Engineer: The target is a phage protein from Veillonella.

Target sequence: MKKIECNYFGQGQYIYFNISRLAQLEQAIGVKAMELITTVPGLTELLHAFSIGLAHEQRQTPNWYANRIDELLEEGVTFDELSTVVLKALIGSGLLGKKAYAMAFPDEAVESDNEEVKN

Starting minibinder: SFKNVSPAERRALGVIVAAFALLKGKTPEEVERLLKGFGYENPREIVAEGEKLAEEYREEARRQ

A model of the two together, with the target as the first chain:
């Protein structure tokens, strides 16, 4: 998975999803994670995504993230910006396969280096 | 303006969204509205690129 820079909730933080976190997210929101890519995420879905995807940075509830987002909106951050970070993290999990991953992260698409001998 | 996302990355994300929405059965018009909901200003070009990507996925599925 790719770790995505996410400074909205603390400096130097990274959001990511592995298989375990994707499963937790699907259980929390009641839909497959693919649905978050093919629909505009609602508030509940976004809050759960941050709570789960940032669990290593802070162990906080969706409501804690709602309160932080209130502050961010006052500062001019948009839901589009927040949704974009989550979208990047979901694609960075490899959920959509290597083609989508390589398209989103062309500089990080060197995982194919493991197909050739390196040192 | 989007923090931590270059314009090229933002466009690529939109193309991916469009492709998977089309694969799910959304019409091009529905995908344009979806992209506007994600904050994209020029969705028509992104939908066109998404259609190409969706067809690549369909072709891969047919080969399996």
């Amino acid at each position: 998975m790719k770790k995505i820079e996410c400074n909205y909730f603390g400096q130097g933080q990274y959001i990511y999803f592995n298989i375990s976190r994707l499963a937790q997210l699907e259980q929390a929101i009641g839909v497959k994670a693919m649905e978050l890519i093919t629909t505009v995420p609602g508030l509940t879905e976004l809050l759960h995504a941050f709570s789960i995807g940032l669990a290593h940075e802070q162990r906080q509830t969706p409501n804690w993230y709602a309160n932080r987002i209130d502050e961010l909106l006052e500062e001019g951050v948009t839901f589009d910006e927040l949704s974009t970070v989550v979208l990047k993290a979901l694609i960075g999990s490899g959920l959509l396969g290597k083609k989508a991953y390589a398209m989103a992260f062309p500089d990080e698409a060197v995982e194919s280096d493991n197909e050739e001998v390196k040192n | 303006s989007f923090k931590n996302v270059s314009p090229a990355e933002r466009r690529a994300l939109g193309v991916i969204v469009a492709a998977f929405a089309l694969l799910k059965g959304k019409t091009p018009e529905e995908v344009e509205r979806l992209l506007k909901g994600f904050g994209y200003e020029n969705p028509r070009e992104i939908v066109a690129e998404g259609e190409k990507l969706a067809e690549e996925y369909r072709e891969e599925a047919r080969r399996q």

Analyst: All structures and binding outcomes here are predicted by computation; none is measured.

Engineer: The first round is G39Y, in a binder loop. What happens?

Analyst: Predicted affinity decreases. Gly39 only grazes the target's Asp80, whereas tyrosine rests against it. The added contact doesn't explain the decline, though a bulky ring may sit poorly beside that charged group.

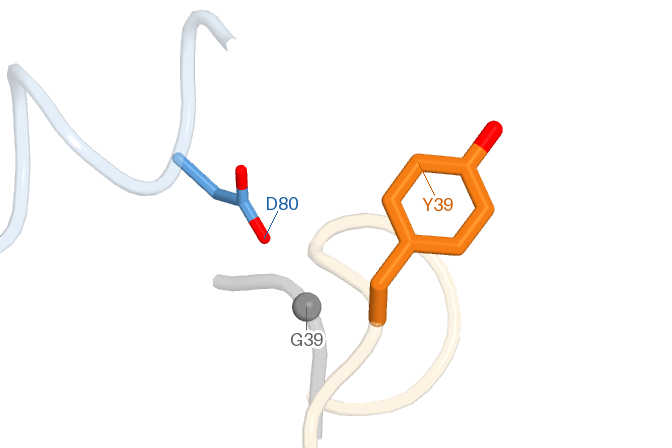
G39Y beside target Asp80, with the old side chain gray, the new one orange and target residues blue. The close-ups each come from a single predicted structure, whose polar contacts are dashed; a bond that most other predictions lack is treated as absent in the text.

Engineer: What about K3R, in the binder's N-terminal loop?

Analyst: The calculation favors it, making this the best design so far. Lys3 lies against the target's Tyr8. Arginine keeps that contact and hydrogen-bonds to the backbone of target Asn7, as the binder's Asn4 now does too. Its broad guanidinium group may help secure the loop.

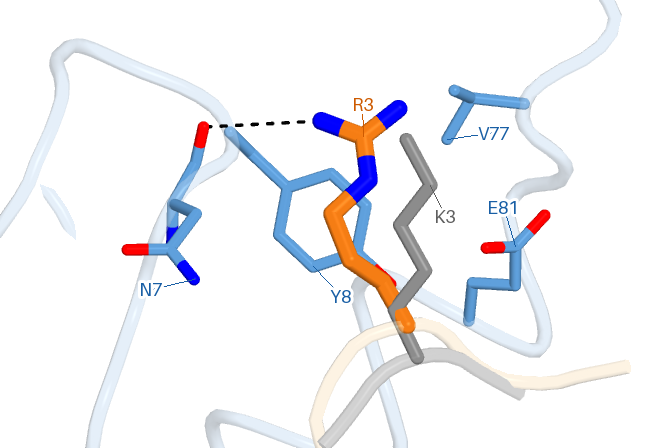
K3R with target Asn7, Tyr8, Val77 and Glu81.

Engineer: And L34S+F38M, both in the binder's second helix?

Analyst: The pair is predicted to impair binding and is dropped. Leu34 covers the target's Thr38 and Thr39, while serine just brushes Val40. Methionine keeps Phe38's contacts with target Thr39 and Val40 but loses Pro41 and Ser83. Reduced packing is a plausible cause, though neither swap can be singled out.

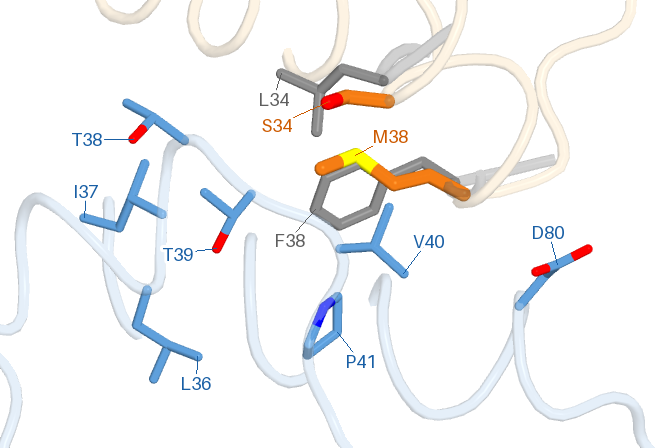
L34S+F38M with target Leu36 through Pro41 and Asp80.

Engineer: How does F38R fare?

Analyst: Predicted affinity increases, and Arg38 joins Arg3 in the best design so far. Of the phenylalanine's contacts, arginine keeps the packing on target Pro41, and it adds hydrogen bonds to the backbone of target Leu36 and Thr39. Exposed carbonyls there probably suit a hydrogen-bond donor. Meanwhile, the binder's Arg3 and Asn4 lose contacts with target Tyr8 and Asn7.

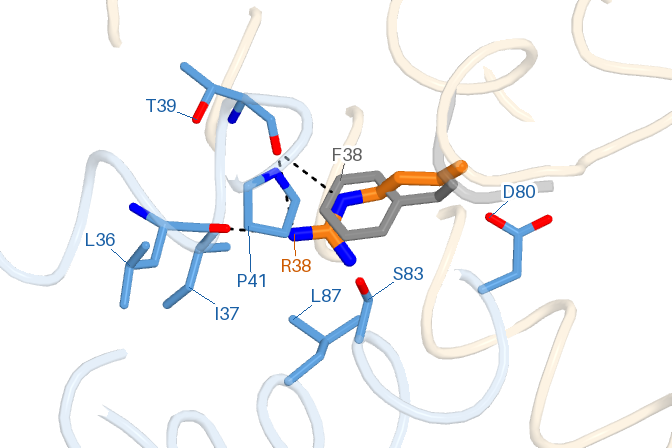
F38R with target residues including Leu36, Thr39 and Pro41.

Engineer: Does E60D, in the third helix, change anything?

Analyst: It scores level with the best design so far, so Glu60 stays. Both acids form a salt bridge with the target's Lys99, whose flexible side chain can presumably reach either.

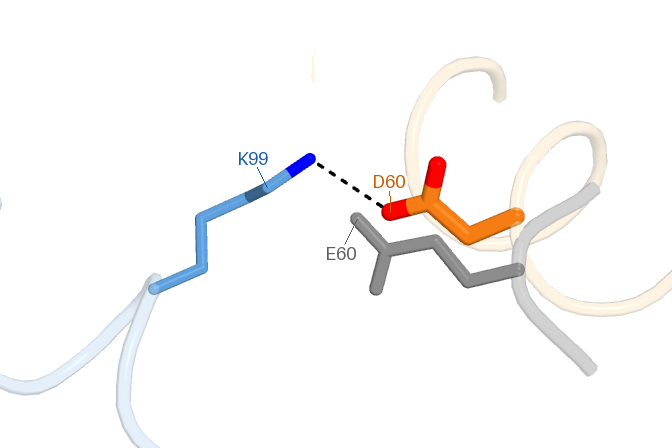
E60D with target Lys99.

Engineer: What does L34K do?

Analyst: Predicted affinity decreases sharply. Leucine nestles against target Thr38, Thr39 and Val40, but lysine only skims the threonines. The binder's Ala21 and Lys26 also lose target Thr38, and its Arg38 loses the bond to Leu36. A charge seems ill suited to this compact patch, so Leu34 remains.

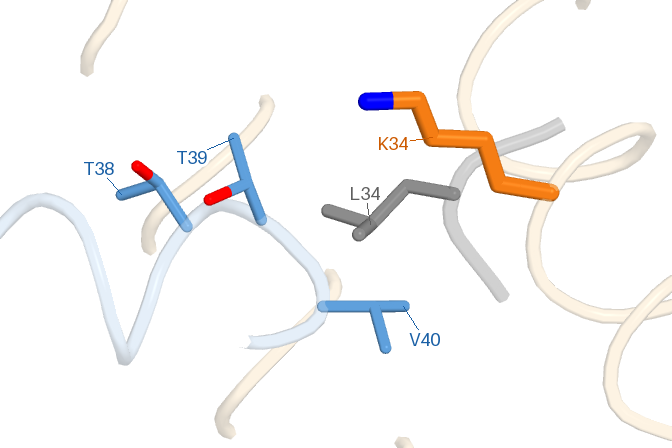
L34K with target Thr38, Thr39 and Val40.

Engineer: And I16M, in the first helix?

Analyst: Predicted binding holds steady, and Ile16 is kept. Both side chains contact the target's Ile91, Ala100, Met103 and Ala104, suggesting that this nonpolar pocket accepts either shape.

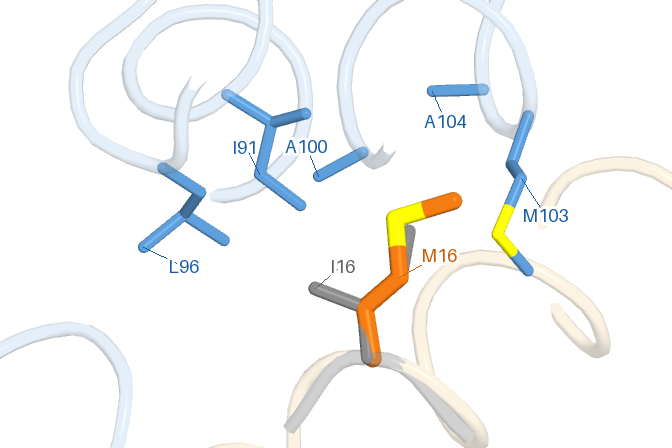
I16M among target Ile91, Leu96, Ala100, Met103 and Ala104.

Engineer: Where does V5F land?

Analyst: It scores about the same and isn't adopted. Val5, in the N-terminal loop, lightly touches target Thr84 and Lys88. Phenylalanine lies against both and adds Val85, yet the extra contact brings no predicted gain.

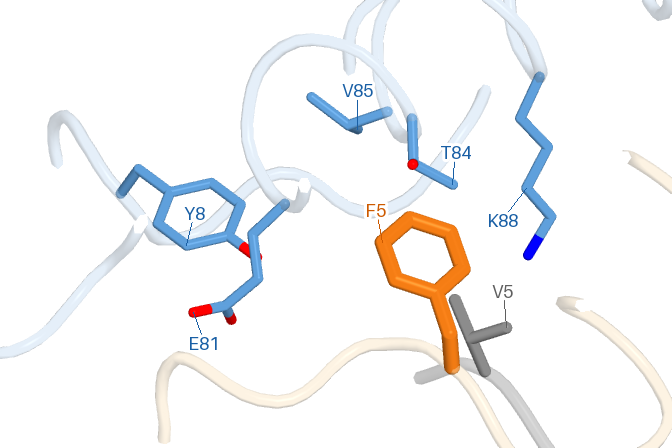
V5F with target residues including Thr84, Val85 and Lys88.

Engineer: What about L34Y?

Analyst: The calculation disfavors it, so leucine stays. Tyrosine keeps target Thr39 and Val40 but loses Thr38, as do the binder's Ala21 and Lys26. The binder's Arg38 gains a salt bridge to Asp80 while losing its bond to Leu36. The ring may fit the space less neatly.

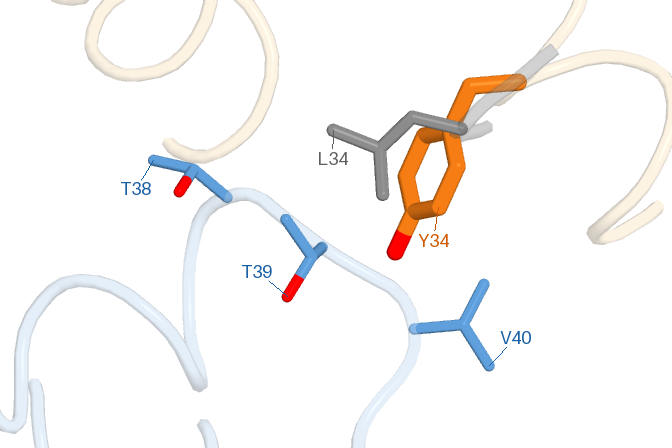
L34Y with target Thr38, Thr39 and Val40.

Engineer: And L34H?

Analyst: That scores far below the best design so far. Histidine also retains target Thr39 and Val40 without Thr38, and the binder's Arg38 loses both Leu36 and Pro41. A polar ring seems a poor substitute for leucine, although the contacts don't fully explain why it fares worse than tyrosine.

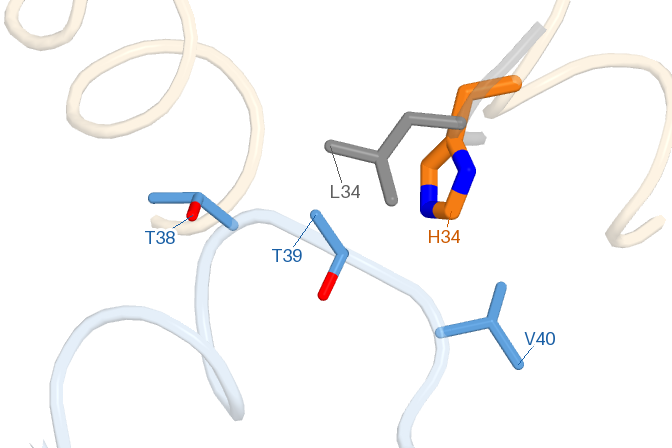
L34H with target Thr38, Thr39 and Val40.

Engineer: How does R3H compare?

Analyst: Predicted affinity is essentially unchanged, and Arg3 stays. In the current design arginine only brushes the target's Glu81, and histidine makes no lasting contact, so there may be little to lose.

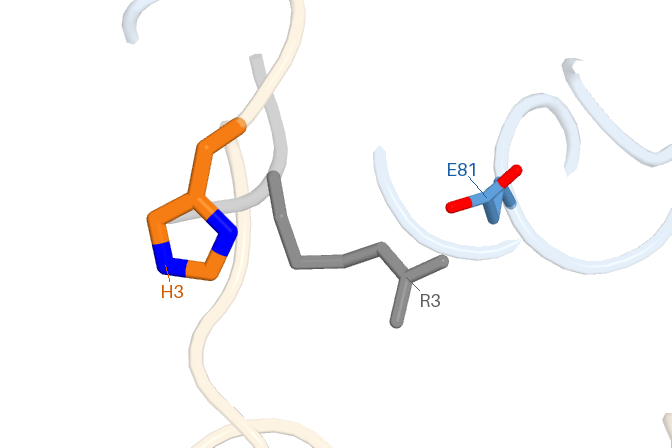
R3H near target Glu81.

Engineer: Next door, what does F2Y do?

Analyst: The calculation shows no real preference, so Phe2 remains. Phenylalanine rests on target Glu81, while tyrosine lies against Asn7, Tyr8, Leu72 and Val77 and hydrogen-bonds to Glu75. The binder's Lys26 loses target Thr38. It isn't clear why the broader footprint brings no benefit.

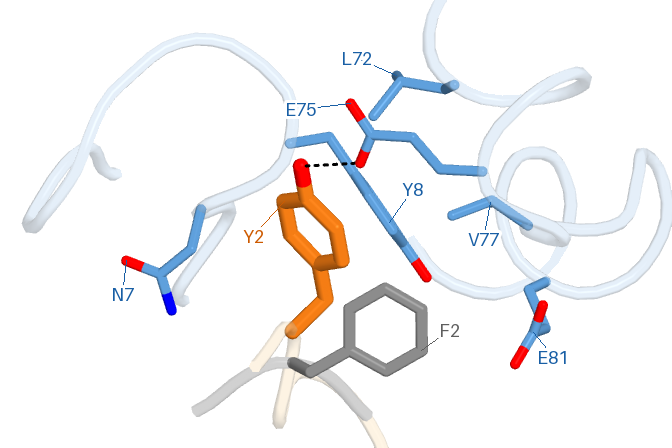
F2Y with target Asn7, Tyr8, Leu72, Glu75, Val77 and Glu81.

Engineer: And F20I, in the first helix?

Analyst: It scores roughly level, leaving Phe20 in place. Isoleucine keeps target Leu96 and trades Met34 for Thr38. The binder's Lys24 loses its salt bridge to Glu35, while the N-terminal loop regains contacts, so the changes may offset one another.

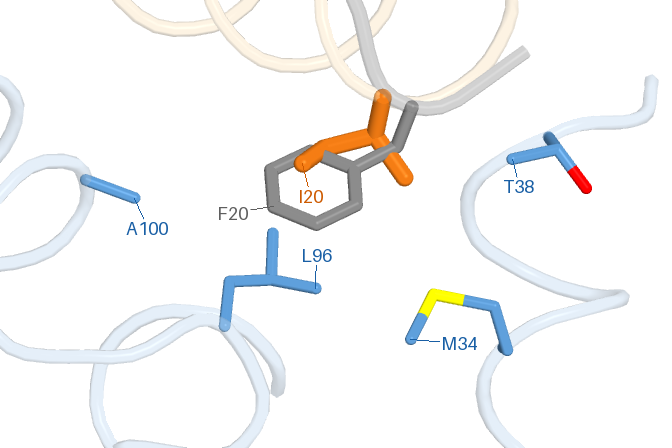
F20I with target Met34, Thr38, Leu96 and Ala100.

Engineer: What happens with G39E?

Analyst: Predicted binding hardly moves, and Gly39 is kept. Glutamate, like glycine, only grazes target Asp80, which gains a salt bridge from the binder's Arg10. Since this side chain is tolerated, tyrosine's earlier penalty probably isn't just the loss of glycine.

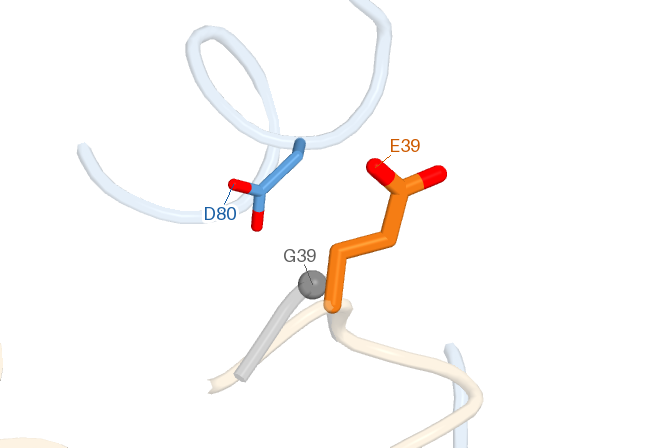
G39E near target Asp80.

Engineer: And L34Q?

Analyst: It is predicted to impair binding and is set aside. Glutamine hydrogen-bonds to the backbone of target Thr38 and touches Thr39, but gives up Val40, and the binder's Arg38 leaves Pro41. New polar bonds apparently can't replace leucine's nonpolar fit.

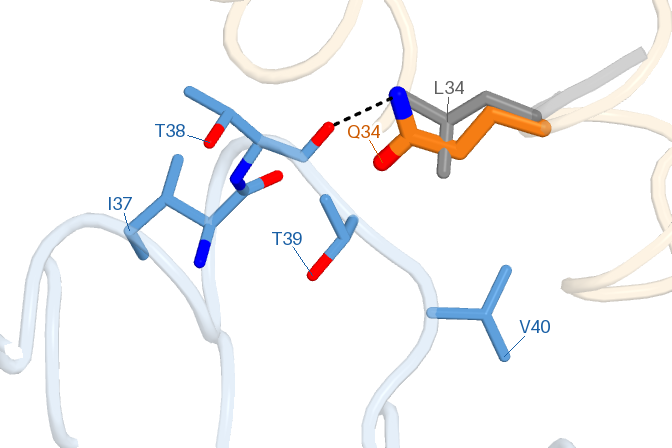
L34Q with target Ile37, Thr38, Thr39 and Val40.

Engineer: How about L22I+G37A?

Analyst: The pair makes no appreciable difference to predicted affinity and isn't carried forward. Position 22, in the first helix, has no persistent target contact with either residue. In the second helix, Gly37 and its alanine replacement both just skim target Val40 and Asp80.

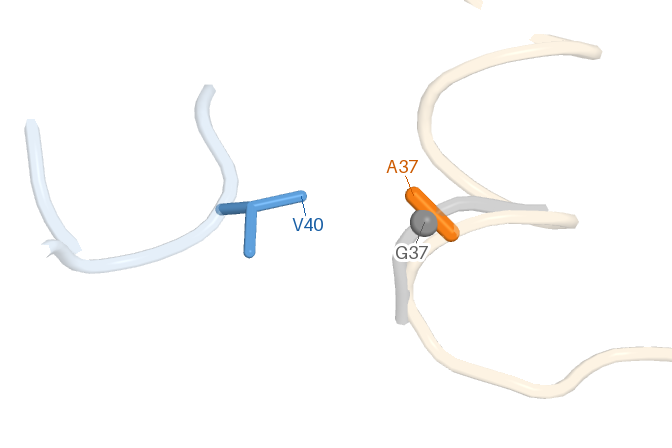
G37A, from L22I+G37A, near target Val40.

Engineer: And R10F+K26M?

Analyst: The pair is predicted to improve binding and is kept. In the first helix, Arg10's hydrogen bond to target Thr84 gives way to packing by phenylalanine. In the following loop, methionine touches target Thr38 more lightly than Lys26 does. The binder's Arg3 and Asn4 also regain contact with target Tyr8 and Glu5, respectively. Covering Thr84 with a ring may help, but neither swap is tested alone.

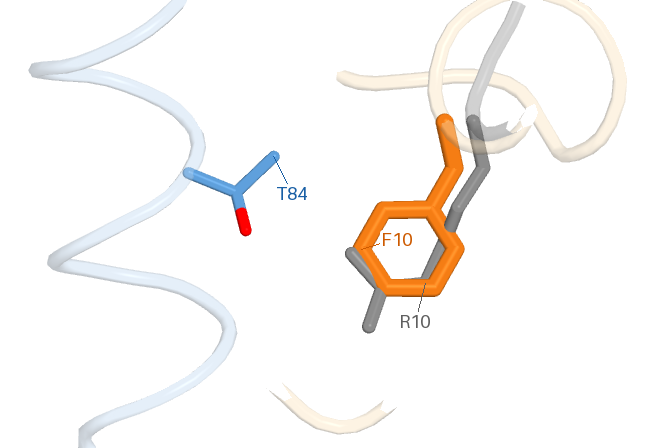
R10F, from R10F+K26M, with target Thr84.

Engineer: Which design is best overall?

Analyst: The one carrying K3R+R10F+K26M+F38R. It scores far above the start, and its interface is predicted with confidence.

Final sequence: SFRNVSPAEFRALGVIVAAFALLKGMTPEEVERLLKGRGYENPREIVAEGEKLAEEYREEARRQ

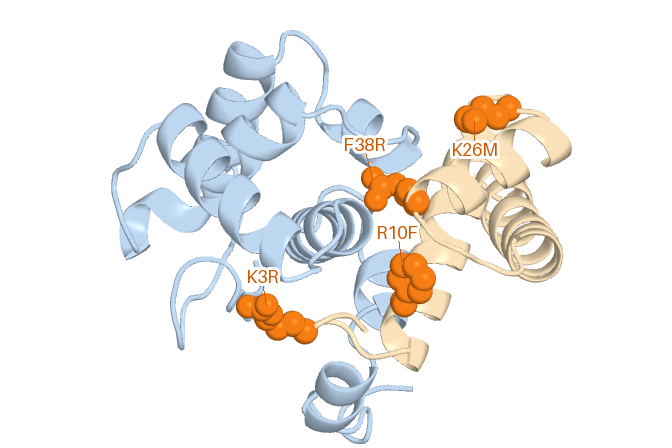
The final complex, with the target pale blue, the binder pale orange and side chains that differ from the start as orange spheres.

Engineer: So what does this target want from a binder?

Analyst: The predictions favor a nonpolar face on the first helix. The binder's Ile16 meets target Ile91, Ala100, Met103 and Ala104, and its Phe20 meets Met34 and Leu96; methionine at 16 and isoleucine at 20 are tolerated. Leu13 and Val17 extend that face, though neither is varied. Phe10, over target Thr84, is favored as a pair with Met26.

In the second helix, the calculation prefers leucine at 34 against target Thr38, Thr39 and Val40, and arginine at 38 bonding to the target's backbone. Arginine is also favored over lysine at binder position 3, near target Asn7 and Tyr8, although histidine matches it in a later design.

Salt bridges complete the modelled interface: binder Glu9 to target Lys88, Lys24 to Glu35, and Glu56 and Glu60 to Lys99, with aspartate serving equally at 60.

The predictions argue against charged, polar or aromatic replacements for the binder's Leu34, especially lysine and histidine, and against tyrosine at its position 39. Extra contacts alone, as at binder positions 2 and 5, don't ensure higher predicted affinity.